# Nanobody variants against a PadR regulator

The target is the PadR family transcriptional regulator (regulatory protein PadR) from Actinomycetes.

Target sequence: MDSDRRAQWLRGVLAPCVLALLARRESYGYELARELAAAGLGEIPGGTLYPLLLRLERDHLVESVWREGTTGPARKYYRATTAGRRALRELTADWEVFSRGVASILGKGQA

Starting nanobody, numbered sequentially rather than by an antibody scheme: EVQLVESGGGVVQPGGSLRLSCVASRIPVRFKHIAWYRQTPGNQRDWLATIGSRGSTDYADSVKGRFTVSRDNAKNTVYLQMNSLRPEDTALYYCRDVFGGYWGQGTLVTVSS

All structures and effects on binding here are predictions from a computer model of the interface, not measurements.

## 1. What does G to Y at position 101 do?

This CDR3 mutation gives a predicted loss. The glycine has no stable contact with the target, and with tyrosine the nanobody cannot be placed reliably, so no contact explains the result. The starting design remains the parent sequence.

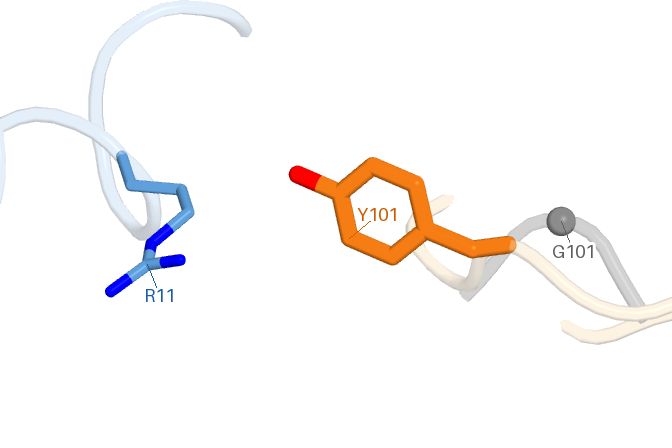
G to Y at position 101 is shown with target R11, with the old side chain in gray, the new one in orange and target residues in blue. These views use one predicted model apiece and draw its polar contacts as dashes; a bond that most other predictions lack is treated as absent in the text.

## 2. What about H to F at position 33 with T to R at position 57?

The pair outperforms the parent sequence in silico, and both mutations carry forward. In CDR1, H33 rests against target A87 and L91. F33 keeps these contacts and adds target E90, and its nonpolar ring plausibly suits this largely hydrophobic helical patch. In CDR2, either residue at position 57 only grazes target R86. Nearby, binder S53 gains a hydrogen bond to target D94. This variant alone cannot divide the credit.

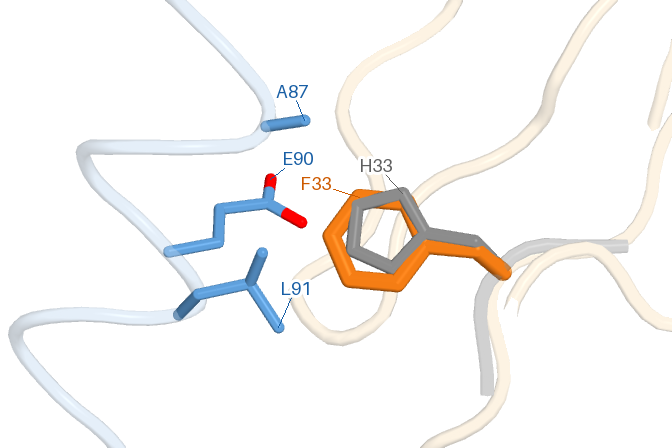
H to F at position 33 is shown with target A87, E90 and L91.

## 3. How does S to F at position 56 fare?

The result is a predicted gain, and F56 joins the parent sequence. In CDR2, serine hydrogen-bonds to target E90 through both side chain and backbone. Phenylalanine keeps the backbone bond and lies across target A83, R86, A87 and E90, whose alanines probably leave room for a ring. Binder G55 gains a backbone bond to target E90, while binder D58 loses its salt bridge to target R86. The added packing appears to outweigh the lost polar contacts.

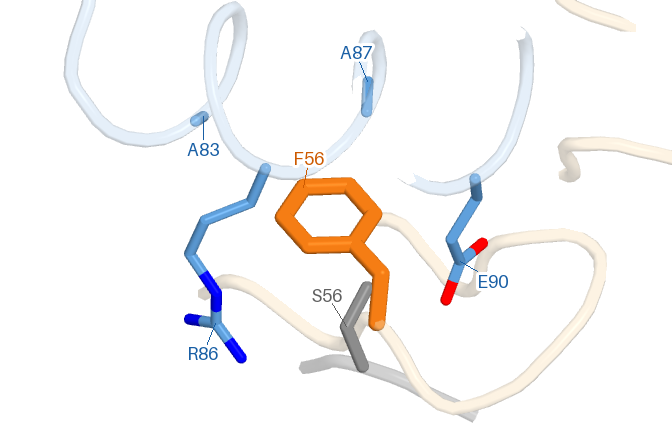
S to F at position 56 is shown with target A83, R86, A87 and E90.

## 4. What follows from F to G at position 33?

A large predicted loss follows, and the parent sequence keeps F33. Glycine has no side chain to cover target A87, E90 and L91, and the modelled complex becomes uncertain. This suggests that the CDR1 ring helps anchor the nanobody.

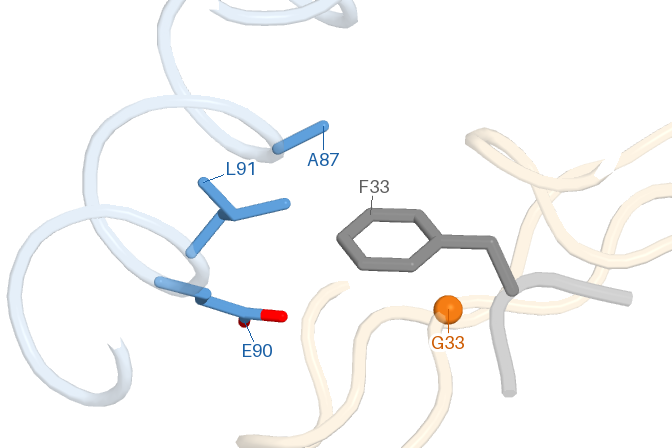
F to G at position 33 is shown with target A87, E90 and L91.

## 5. What do G to V at position 52 and R to G at position 54 do together?

They underperform badly in silico, and neither is kept. In CDR2, G52 just brushes target E90. R54 lies against target E90 and A93, hydrogen-bonds to both, and forms a salt bridge with target D94. The variant has no dependable binding geometry. Losing the arginine could be responsible, as could crowding by valine.

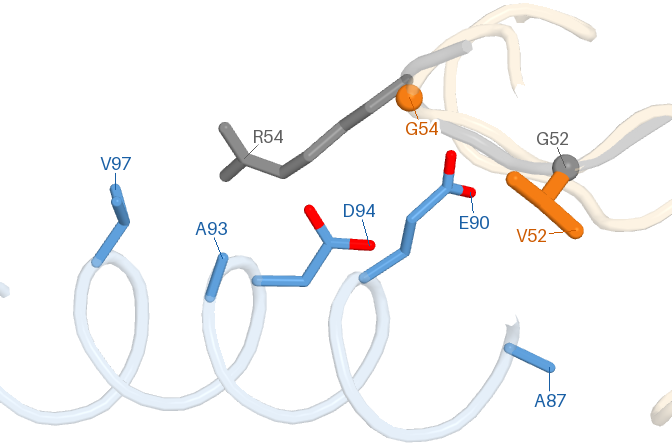
R to G at position 54 and G to V at position 52 are shown with target A87, E90, A93, D94 and V97, with the variant laid onto the earlier design's pose.

## 6. What happens with V to G at position 98?

The predicted loss is large, so V98 stays. This CDR3 valine sits against target D59, and with glycine the model finds no convincing placement. The side chain may fill space at the interface or help hold the loop's shape.

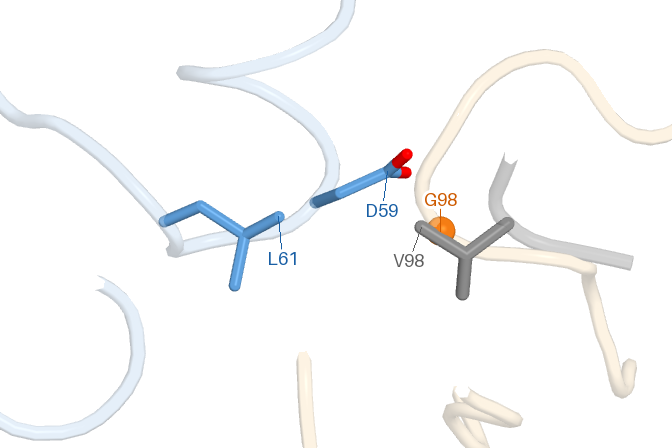
V to G at position 98 is shown with target D59 and L61.

## 7. What about V to H at position 98?

The variant performs about the same in silico, and the parent sequence is unchanged. Where valine meets target D59, histidine reaches target R55, D59 and L61, hydrogen-bonding to D59 and, through its backbone, to R55. However, binder R96 loses its salt bridge to target D59, and binder F99 loses contact with target L61. These changes may roughly cancel.

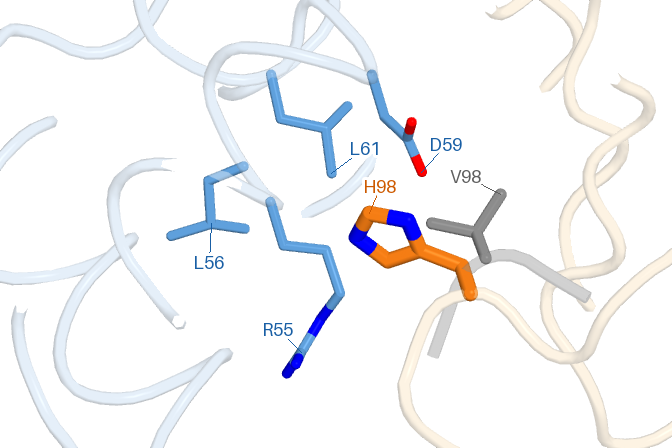
V to H at position 98 is shown with target R55, L56, D59 and L61.

## 8. How does R to Y at position 96 fare?

It brings a predicted gain and enters the parent sequence. In CDR3, arginine forms a salt bridge with target D59 but sits close to the positive charges of target R55 and R58. Neutral tyrosine instead rests against target R58 and hydrogen-bonds to it. Binder Y37, in the framework, also gains a hydrogen bond to that arginine. Relief from repulsion, together with the new contacts, is probably worth more than the salt bridge.

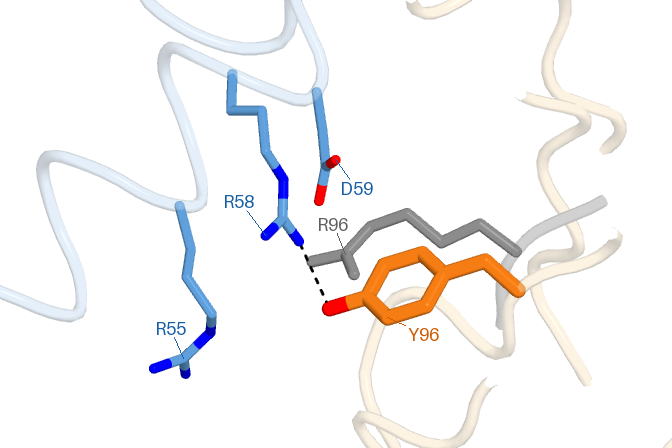
R to Y at position 96 is shown with target R55, R58 and D59.

## 9. What does F to L at position 33 do?

Leucine underperforms in silico, so phenylalanine remains. L33 touches target A87 but loses the ring's contacts with target E90 and L91. Binder F31 and F99 pick up contacts elsewhere, while binder Y96 stops resting against target R58. Hydrophobicity alone seems insufficient here without the ring's size and shape.

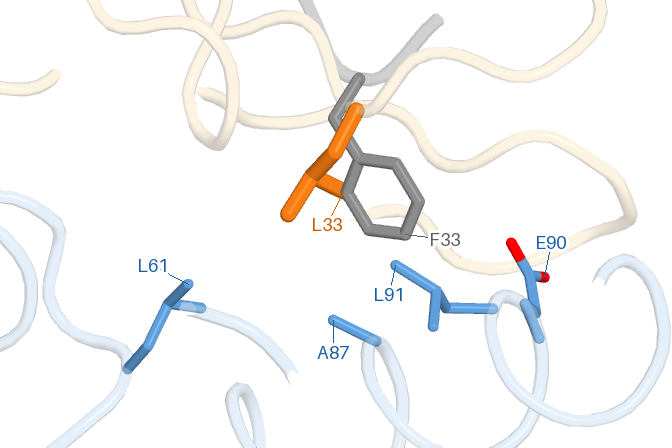
F to L at position 33 is shown with target L61, A87, E90 and L91.

## 10. And F to S at position 33?

This mutation produces a large predicted loss and is dropped. As with glycine, the nanobody's placement becomes unreliable. A small polar side chain probably cannot replace the ring over target A87, E90 and L91.

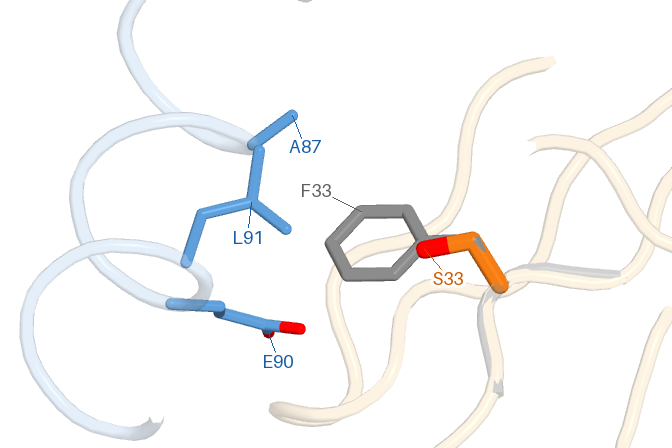
F to S at position 33 is shown with target A87, E90 and L91, with the variant laid onto the earlier design's pose.

## 11. What comes of S to T at position 53 with G to Y at position 101?

Together they yield a predicted gain, and both enter the parent sequence. In CDR2, threonine preserves serine's backbone hydrogen bond to target E90 and its side-chain bond to target D94. In CDR3, Y101 lies against target R55, where glycine has no stable contact. The same tyrosine underperforms in variant 1, so its effect may depend on the surrounding sequence. Neither mutation can be credited separately.

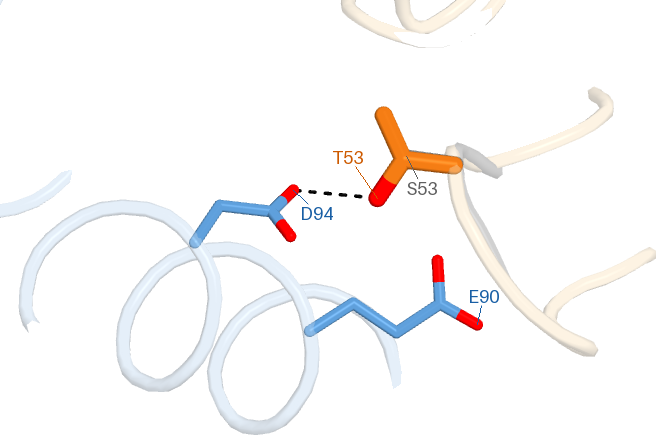
S to T at position 53 is shown with target E90 and D94.

## 12. What does V to H at position 98 do in this parent sequence?

Here it causes a large predicted loss, and valine is retained. V98 makes only glancing contact with target D59 and L61, whereas histidine presses against D59 and hydrogen-bonds to it. Binder F99 again loses target L61, and binder R57 loses a backbone hydrogen bond to target R86. The contacts do not fully explain the difference from variant 7, though the tyrosines now at binder positions 96 and 101 may leave less room.

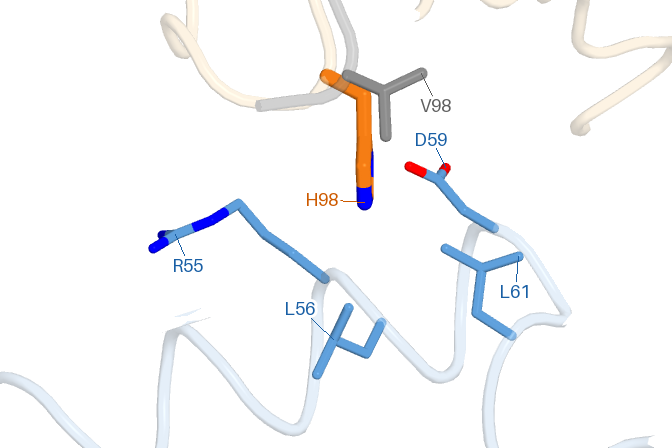
V to H at position 98 is shown with target R55, L56, D59 and L61.

## 13. How do F to L at position 56 and Y to M at position 101 fare?

The variant strongly underperforms in silico, and both mutations are discarded. L56 keeps the contacts with target A83, R86 and A87 and the backbone bond to target E90, but no longer lies against E90. M101 still meets target R55, and binder R57 loses its backbone bond to target R86. Either aromatic ring, or both, may matter.

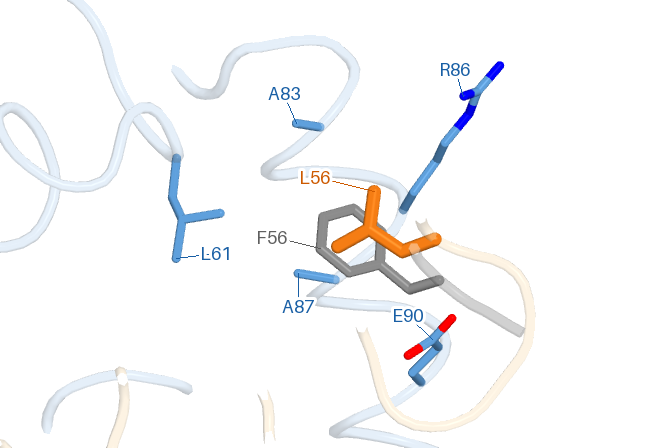
F to L at position 56 is shown with target L61, A83, R86, A87 and E90.

## 14. What happens with F to H at position 33?

Restoring the starting residue gives a large predicted loss, so F33 stays. Histidine hydrogen-bonds to target E90 and touches target L91, but loses the packing against target A87 and E90. Binder R57 also loses its backbone bond to target R86. This single mutation isolates the value of phenylalanine, suggesting that broad nonpolar coverage counts for more here than a hydrogen bond.

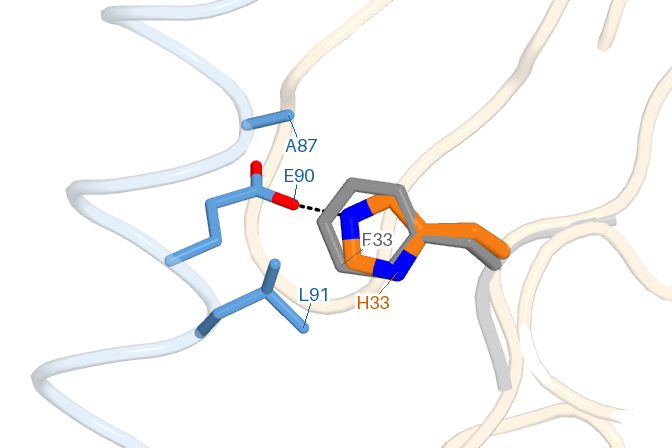
F to H at position 33 is shown with target A87, E90 and L91.

## 15. What about T to I at position 53 with D to P at position 58?

These CDR2 mutations fall far below the parent sequence in silico and are not kept. I53 retains the backbone bond to target E90 but has no hydroxyl to bond with target D94. Binder P58 touches target A83 as the aspartate does, while its neighbor R57 loses the backbone bond to target R86. The missing hydroxyl, proline's backbone constraint, or both could be the cause.

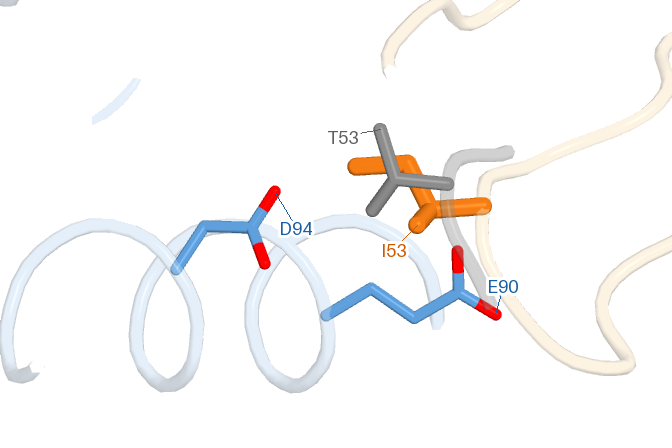
T to I at position 53 is shown with target E90 and D94.

## 16. What do G to Y at position 55 and Y to M at position 101 do?

The outcome is a predicted loss, and the parent sequence stands. In CDR2, Y55 keeps glycine's backbone bond to target E90 without adding a contact. M101 meets target R55 as tyrosine does, and binder T53 gains a hydrogen bond to target E90. The contacts do not account for the loss. M101 appears in two underperforming variants, but never alone.

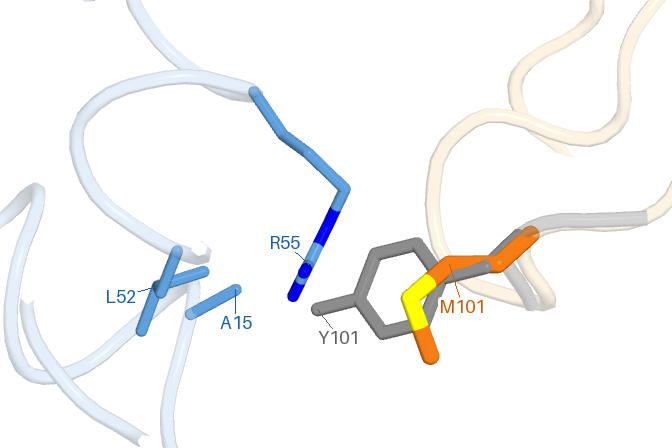
Y to M at position 101 is shown with target A15, L52 and R55.

## What this target wants from a binder

The best design is variant 11, which far outperforms the start in silico and has a confidently predicted interface. It differs from the start at binder F33, T53, F56, R57, Y96 and Y101.

Final sequence: EVQLVESGGGVVQPGGSLRLSCVASRIPVRFKFIAWYRQTPGNQRDWLATIGTRGFRDYADSVKGRFTVSRDNAKNTVYLQMNSLRPEDTALYYCYDVFGYYWGQGTLVTVSS

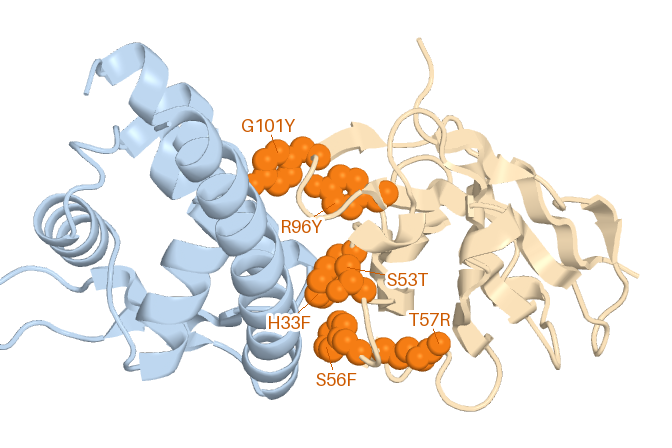
The whole final complex is shown with the target in pale blue, the binder in pale orange and the side chains that differ from the start as orange spheres.

Along the target helix from A83 to D94, the predictions favor aromatic packing beside polar bonds. Binder F33 covers target A87, E90 and L91, and outperforms G, S, L and H. Binder F56 covers target A83, R86, A87 and E90, and outperforms serine. The CDR2 backbone hydrogen-bonds to target E90 and R86, while target D94 pairs with the hydroxyl of binder T53 and the positive charge of binder R54. The evidence for those two side chains comes only from paired mutations.

Around target R55, R58 and D59, the predictions favor neutral aromatic residues. Binder Y96 and Y37 hydrogen-bond to target R58, and binder Y101 lies against target R55, although its benefit depends on context and is not isolated. Compact V98 is preferred nearby. Binder F99 adds hydrophobic contact with target A15, L61 and L91, and framework W47 meets target H60, though neither is tested by mutation.

The predictions argue against small or polar residues at binder position 33, positive charge at position 96, and glycine or histidine at position 98. Mutations that remove CDR2's partners for target D94 also look risky, and an extra hydrogen bond does not by itself bring a predicted gain.